Scientist: The target is a bacterial coiled coil domain-containing protein: MNKKEAYQEKFDAQLREWSAKIDELKAKADQAKAEAKIEYYEQIEALRTKQAAAQTKLQELSTSGEQAWEELKPGLEHAWNDLKTSVEERYVQI

The starting binder is a nanobody: QVQLQESGGGLVQPGGSLRLSCIASGRTSSIKNVGWFRQVPGKERTFVSGIELVSDITYYVNSVKGRFTISRDRAKNTVYLQMNSLKPEDTAVYYCAAAEGFYKMSYWGQGTQVTVSS

Predicted starting complex, target first:
């Protein structure tokens, strides 16, 4: 397994984990009282925006050549860490 | 064991619109993510847009945001790419691809040609 493939598999697994947590938060928001639902849905939408950014970066990486791959890694790591932190914060609140 | 078939490509003038369709058949319940990619001859295939099928999250490269919209019809096992405000630089073969995870596309269609030219 080359370095690019190992790196991609790591982030695919992590993205699956955080995507599942966002889905759990959505299910909790669906069961919330009406007064809380709007705020929770806004928080879920913010997380989905960050998930979309991370998935976009991962897909751009998936089609890049090996030389360009090293240039794309920092952007993916930034988007991923932002998603991870945001999910962790909301998972406690919701 | 999943087959993908694109349709809807063609020749259109700058500023025009096209809607691409990707129909999935076979064991489609395993598919979690569908994406559109495009390729100009002699260059690498590049990502355009994707949709995560459980949450319906859509995502786009910056060059197509606001012009392209990905959507899906679950009953028809079909994913669409509505392409508006087309530019000559959008000229490419467009491929539909499907993943059982989030990034690794395991299944690909044959492609459909989109040509934007006066």
């Amino acid at each position: 397994m080359n370095k690019k493939e190992a790196y991609q598999e790591k982030f695919d697994a992590q993205l699956r984990e955080w995507s599942a947590k966002i889905d759990e938060l959505k299910a909790k928001a669906d069961q919330a009282k009406a007064e809380a639902k709007i705020e929770y849905y806004e928080q879920i939408e913010a997380l989905r925006t960050k998930q979309a950014a991370a998935q976009t970066k991962l897909q751009e990486l998936s089609t890049s050549g090996e030389q360009a791959w090293e240039e794309l890694k920092p952007g993916l790591e930034h988007a991923w860490n932002d998603l991870k932190t945001s999910v962790e914060e909301r998972y406690v609140q919701i | 064991q999943v087959q993908l078939q694109e349709s809807g490509g063609g020749l259109v003038q700058p500023g025009g619109s096209l809607r691409l369709s990707c129909i999935a058949s076979g064991r489609t319940s395993s598919i979690k993510n569908v994406g559109w990619f495009r390729q100009v001859p002699g260059k690498e295939r590049t990502f355009v847009s994707g949709i995560e099928l459980v949450s319906d999250i859509t995502y786009y490269v910056n060059s197509v945001k606001g012009r392209f919209t990905i959507s899906r019809d679950r009953a028809k096992n079909t994913v669409y790419l509505q392409m508006n405000s087309l530019k000559p630089e959008d000229t490419a073969v467009y491929y539909c691809a499907a993943a059982e995870g989030f990034y690794k596309m395991s299944y690909w269609g044959q492609g459909t040609q989109v040509t934007v030219s006066s």

Where do they meet?

Colleague: Along a mostly helical face of the target, including Asp12 to Ser19 and Arg48 to Gly65. The binder's CDR3 residues Phe102 and Tyr103 sit around target Asp12, Leu15 and Leu58. Its CDR2 residues Ile57 and Tyr59 lie near target Ala52 and Gln55, while its framework covers the stretch toward target Thr63. Numbering is sequential along each chain, not by an antibody scheme. All structures here are modeled, so every binding effect is a prediction.

Scientist: With that design as the template, what does N33S/V54E/G101Q do?

Colleague: It is predicted to be strongly deleterious. Binder Asn33 and Gly101 only graze target Gln55 and Asp12, and binder Val54 has no steady contact. The variant has no reliable pose, so the cause is unclear.

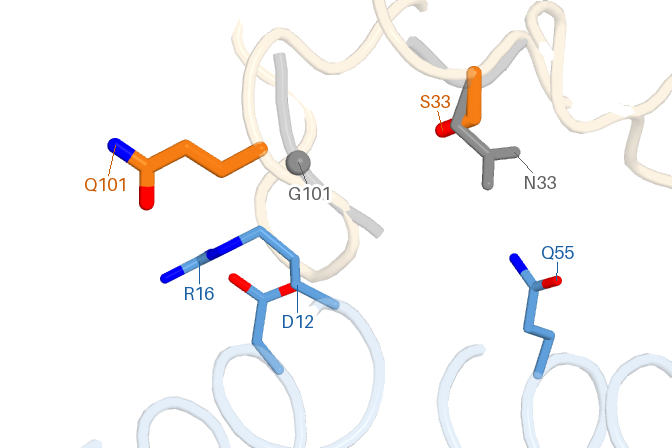
G101Q and N33S are placed on the template's pose near target Asp12, Arg16 and Gln55, with old side chains gray, new ones orange and target residues blue. Only one of the repeated predictions is pictured each time, with dashes for its possible hydrogen bonds; a bond that most other predictions lack is treated as absent in the text.

Scientist: And N33G/V54I/Y103F?

Colleague: Predicted affinity is far lower. Binder Tyr103 normally rests against target Gln8, Asp12, Leu58 and Ser62, but this variant cannot be placed with confidence, and no single edit can be blamed.

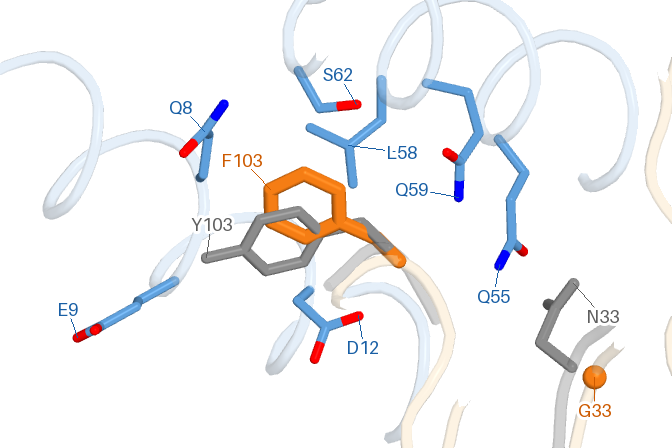
Y103F and N33G are shown near target Asp12, Gln55 and Leu58.

Scientist: What about Y103H?

Colleague: It is predicted to be neutral. Histidine keeps the backbone hydrogen bonds to target Asp12 and Gln59, loses the Ser62 contact and adds a hydrogen bond to Asp12, perhaps an even trade. The template stays.

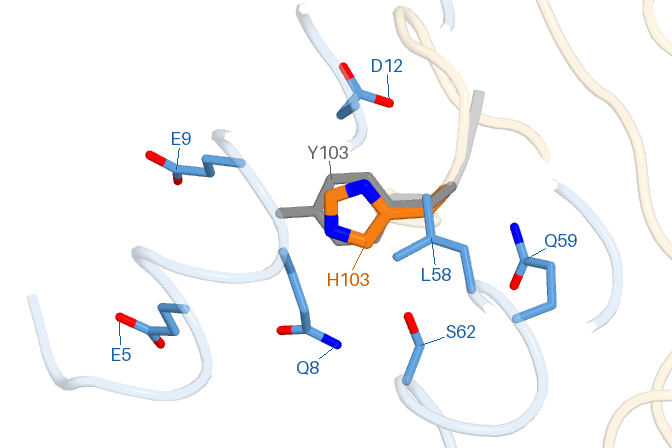
Y103H is shown with target Asp12, Leu58, Gln59 and Ser62.

Scientist: How does V54R/S55G/A99S fare?

Colleague: It is predicted to impair binding severely. Of these binder residues, only Ser55 even brushes the target, at Arg48. No dependable pose emerges, and the old contacts don't explain why.

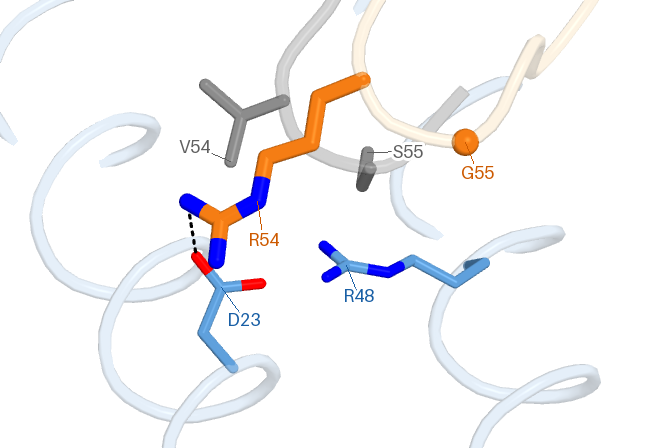
V54R and S55G are shown near target Asp23 and Arg48.

Scientist: And Y103F alone?

Colleague: That is predicted to be harmless, with no gain to carry forward. The ring keeps its packing, so the hydroxyl seems dispensable, though its backbone bond to target Asp12 goes. Binder Glu52 replaces binder Tyr59 in bonding to target Gln55, and binder Phe102 loses its bond to target Gln59. The trouble with N33G/V54I/Y103F probably involves its other edits.

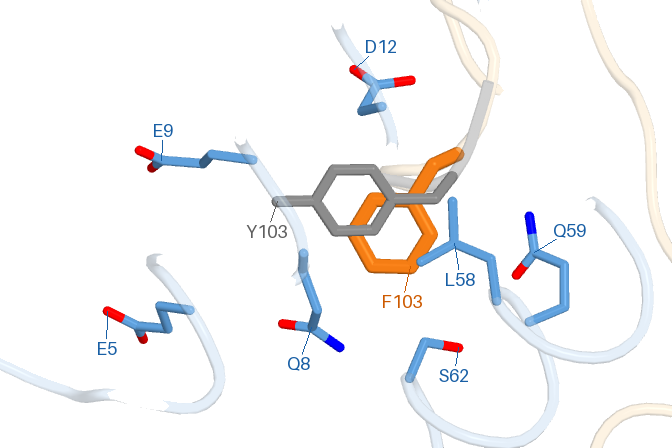
Y103F is shown with target Gln8, Asp12, Leu58 and Ser62.

Scientist: What does S55A do?

Colleague: It is predicted to improve binding, and this variant becomes the template. Serine and alanine both just skim target Arg48, so the contacts don't explain the gain. Dropping a hydroxyl may suit the local loop shape.

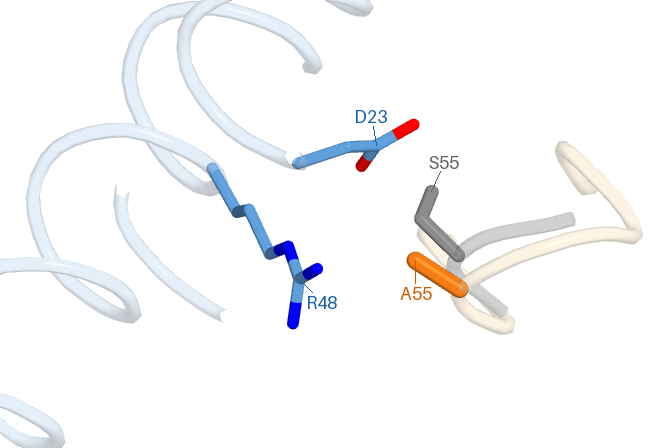
S55A is shown near target Asp23 and Arg48.

Scientist: What happens with G101K/F102Y/Y103E?

Colleague: Predicted affinity is lower. Binder Tyr102 gains a hydrogen bond to target Ser19 but gives up phenylalanine's packing on Leu15 and Gln55. Binder Glu103 puts a negative charge beside target Asp12, and binder Lys101 hardly reaches target Arg16. The binder's Asn33 and Tyr59 also lose their bonds to target Gln55. Repulsion and lost packing may both contribute.

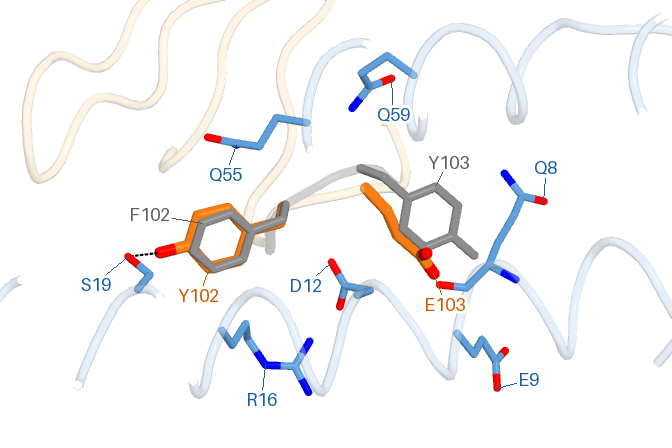
F102Y and Y103E are shown with target Asp12, Arg16 and Ser19.

Scientist: And E52S?

Colleague: The edit is predicted to be very harmful. Binder Glu52 only lightly touches target Gln51 and Gln55, and serine retains just the latter. However, binder Asn33 loses its hydrogen bond to Gln55, and binder Tyr103 leaves target Glu9. Serine may be too short to support the polar arrangement around Gln55.

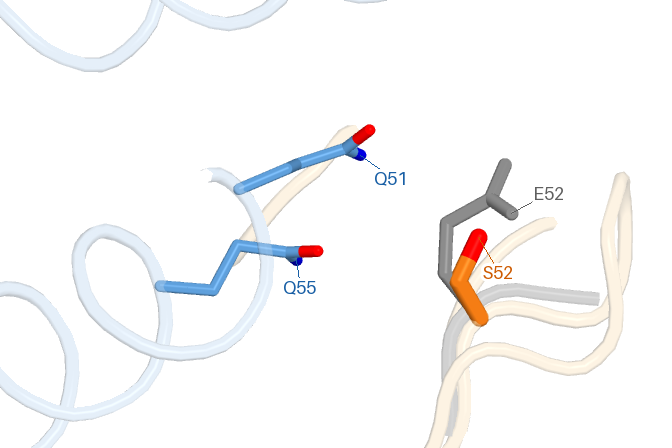
E52S is shown near target Gln51 and Gln55.

Scientist: What about N33S by itself?

Colleague: It is predicted to impair binding greatly. In this template, binder Asn33 hydrogen-bonds to target Gln55, whereas serine makes no lasting contact. Binder Phe102 also loses its backbone bond to target Asp12. The amide's reach seems to matter, and this edit may have contributed to the fall with N33S/V54E/G101Q.

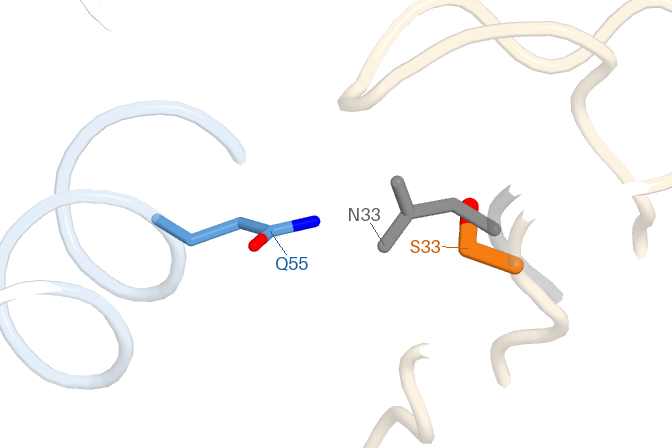
N33S is shown beside target Gln55.

Scientist: How about E52Q/Y59K/G101P?

Colleague: The combination is predicted to be highly deleterious. It removes binder Tyr59, which lies on target Ala52, Gln55 and Thr56 and bonds to Gln55, while proline restricts the CDR3 backbone. Either could matter, but there is no trustworthy pose to inspect.

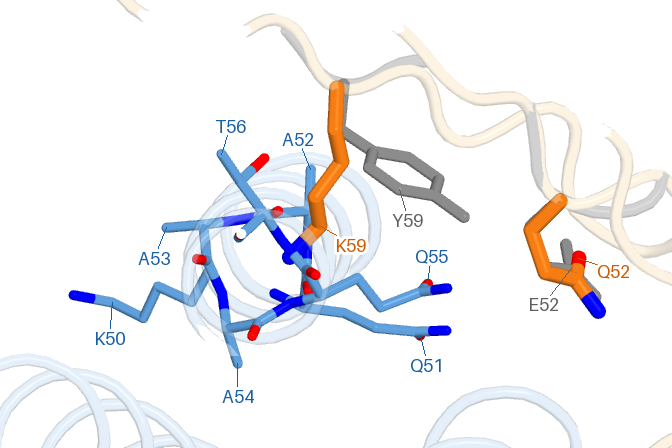
Y59K and E52Q are placed on the template's pose near target Ala52, Gln55 and Thr56.

Scientist: And K32N/E52N/Y103I?

Colleague: Predicted affinity is higher, making this the template. Binder Asn52 hydrogen-bonds to target Gln55, which glutamate only grazed. Binder Ile103 keeps the backbone bonds to target Asp12 and Gln59, and trades contact with Gln8 and Glu9 for Leu15, while staying on Leu58. A branched hydrocarbon plausibly suits those leucines. Binder position 32 has no steady contact either way, and binder Phe102 slips off Gln55. The credit can't be divided among the edits.

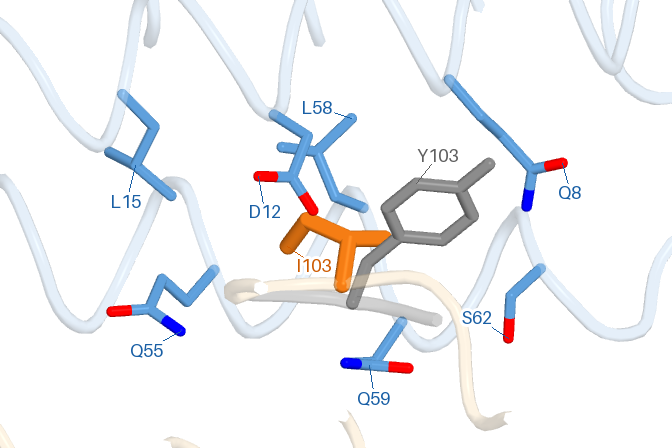
Y103I is shown with target Asp12, Leu15, Leu58 and Gln59.

Scientist: What does A55V/I57E/Y59R do?

Colleague: It is predicted to be severely harmful. Binder Ile57 normally packs against target Arg48, Gln51 and Ala52, next to binder Tyr59. Charges may be poor substitutes for that packing, though the pose is too uncertain to tell.

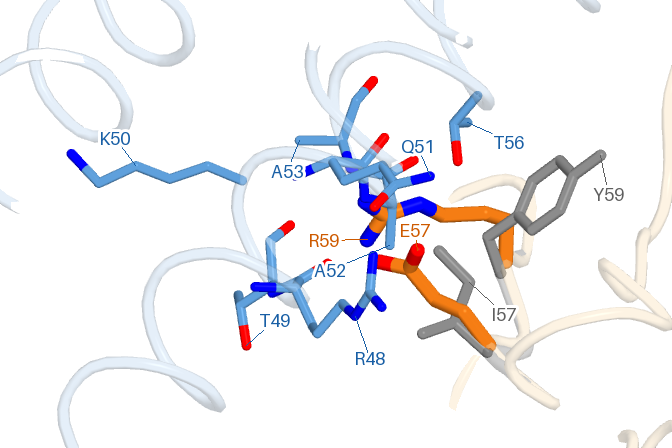
Y59R and I57E are placed on the template's pose near target Arg48, Ala52 and Thr56.

Scientist: And I103H?

Colleague: Predicted affinity is much lower. Isoleucine's fit against target Leu15 and Leu58 gives way to no convincing pose at all. Histidine matched tyrosine in the starting design, so its effect apparently depends on the surrounding binder residues.

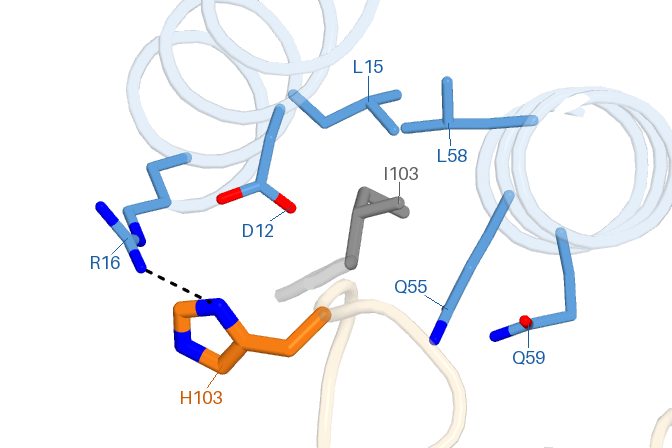
I103H is shown near target Asp12, Leu15 and Leu58.

Scientist: What about I57Y/Y59H/I103L?

Colleague: This variant is predicted to impair binding. Binder Leu103 preserves isoleucine's contacts, while CDR2 rearranges. Binder Tyr57 leaves target Arg48 and bonds to Gln55, and binder His59 bonds to target Thr56 instead of Gln55. Binder Asn52 loses its bond to Gln55, although the binder's Phe102 backbone gains one. That reshuffling is the likelier cause, but it isn't isolated.

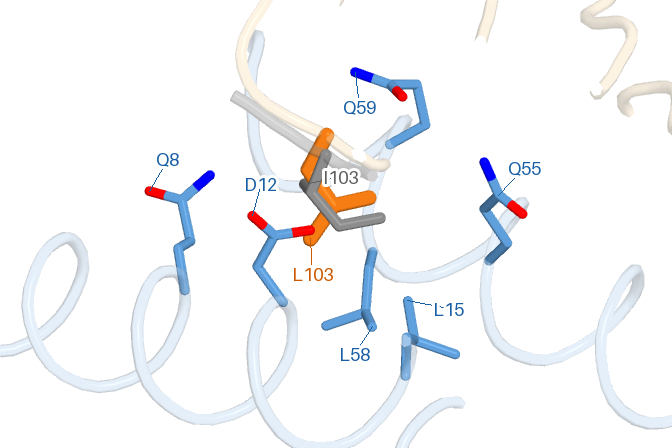
I103L is shown with target Asp12, Leu15, Leu58 and Gln59.

Scientist: How does N33T/A55G/F102L fare?

Colleague: It is predicted to be markedly deleterious. Binder Leu102 keeps target Leu15 and Arg16 but misses Ser19, and its backbone bonds to Gln55 and Gln59 instead of Asp12. Binder Ile103 comes off Leu15, and binder Gly55 loses alanine's faint contacts. Binder Thr33 grazes target Gln55, as asparagine does in this template. Thinner packing may be responsible.

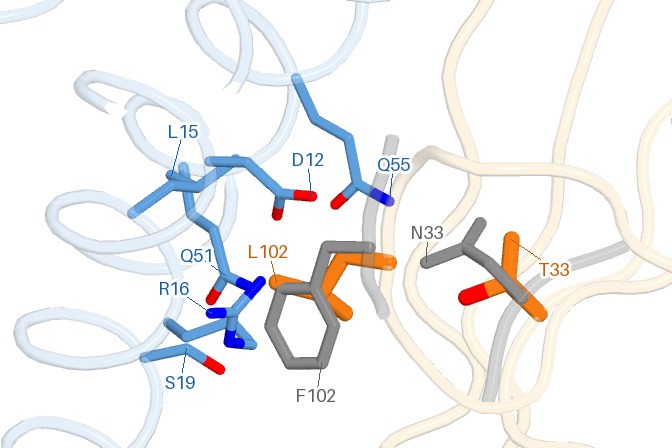
F102L and N33T are shown with target Leu15, Arg16, Ser19 and Gln55.

Scientist: And I57W/G101E/I103Y?

Colleague: Predicted affinity is far lower. Binder Glu101 brings a like charge close to target Asp12, binder Tyr103 reaches Gln8 and Glu9 at the expense of Leu15, and binder Trp57 spreads onto target Gln55. Binder Asn52 loses its bond there. New contacts from binder Glu44 and Phe102 apparently don't compensate.

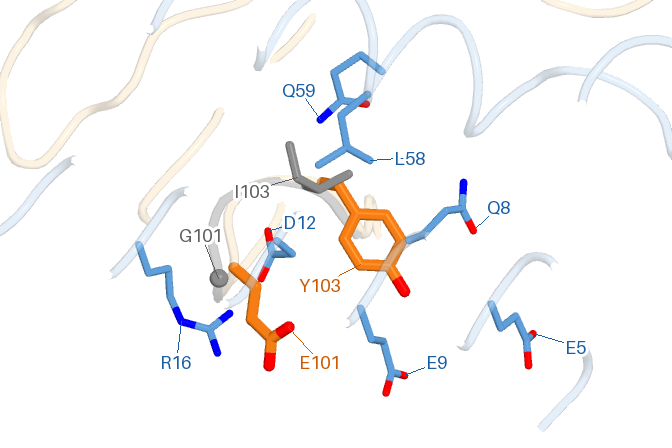
I103Y and G101E are shown with target Glu9, Asp12, Arg16 and Leu58.

Scientist: What about Y59D/G101D/I103R?

Colleague: It is predicted to be very harmful, and yields no credible pose. Charges replace the packing side chains at binder positions 59 and 103, and binder Asp101 would probably sit near target Asp12. Any of these could be costly.

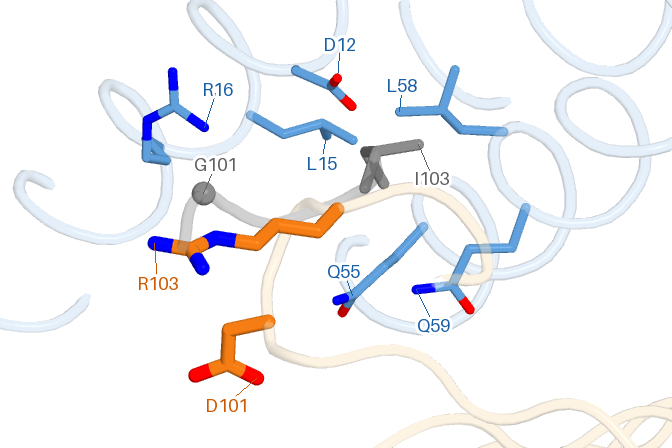
I103R and G101D are shown near target Asp12, Leu15 and Leu58.

Scientist: Which design comes out best?

Colleague: The template carrying K32N/E52N/S55A/Y103I. Its modeled interface is confident, and its predicted affinity is far higher than the starting design's. Its sequence is: QVQLQESGGGLVQPGGSLRLSCIASGRTSSINNVGWFRQVPGKERTFVSGINLVADITYYVNSVKGRFTISRDRAKNTVYLQMNSLKPEDTAVYYCAAAEGFIKMSYWGQGTQVTVSS

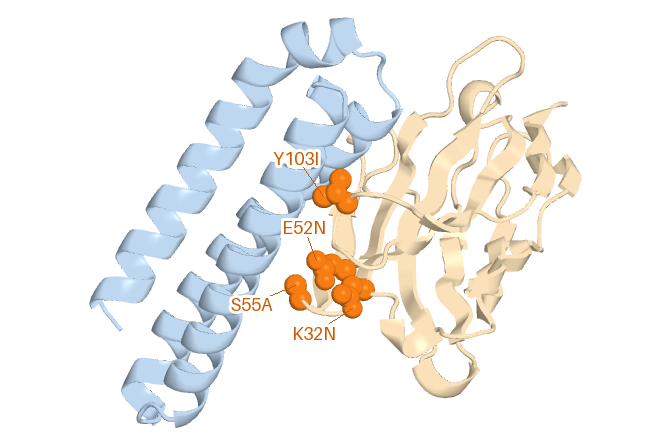
The whole final complex is shown with the target pale blue, the binder pale orange and the side chains that differ from the start as orange spheres.

Scientist: So what does this target want from a binder?

Colleague: The predictions favor hydrophobic packing flanked by hydrogen bonds. In CDR3, that means binder Phe102 against target Leu15, Arg16 and Ser19, and binder Ile103 against Leu15 and Leu58, with backbone bonds to target Asp12 and Gln59. In CDR2, they favor binder Ile57 and Tyr59 around target Ala52, with binder Asn52 and Tyr59 bonding to target Gln55. They also favor keeping asparagine at binder position 33 and alanine at 55. The binder's framework Phe37, Arg45, Phe47 and Val61 cover target Thr56 through Thr63.

They disfavor serine at binder positions 33 and 52, and histidine at 103 in the final setting. Acidic side chains near target Asp12, charges at binder positions 57 and 59, and replacements for binder Gly101 also look best avoided, though that evidence comes only from combined edits.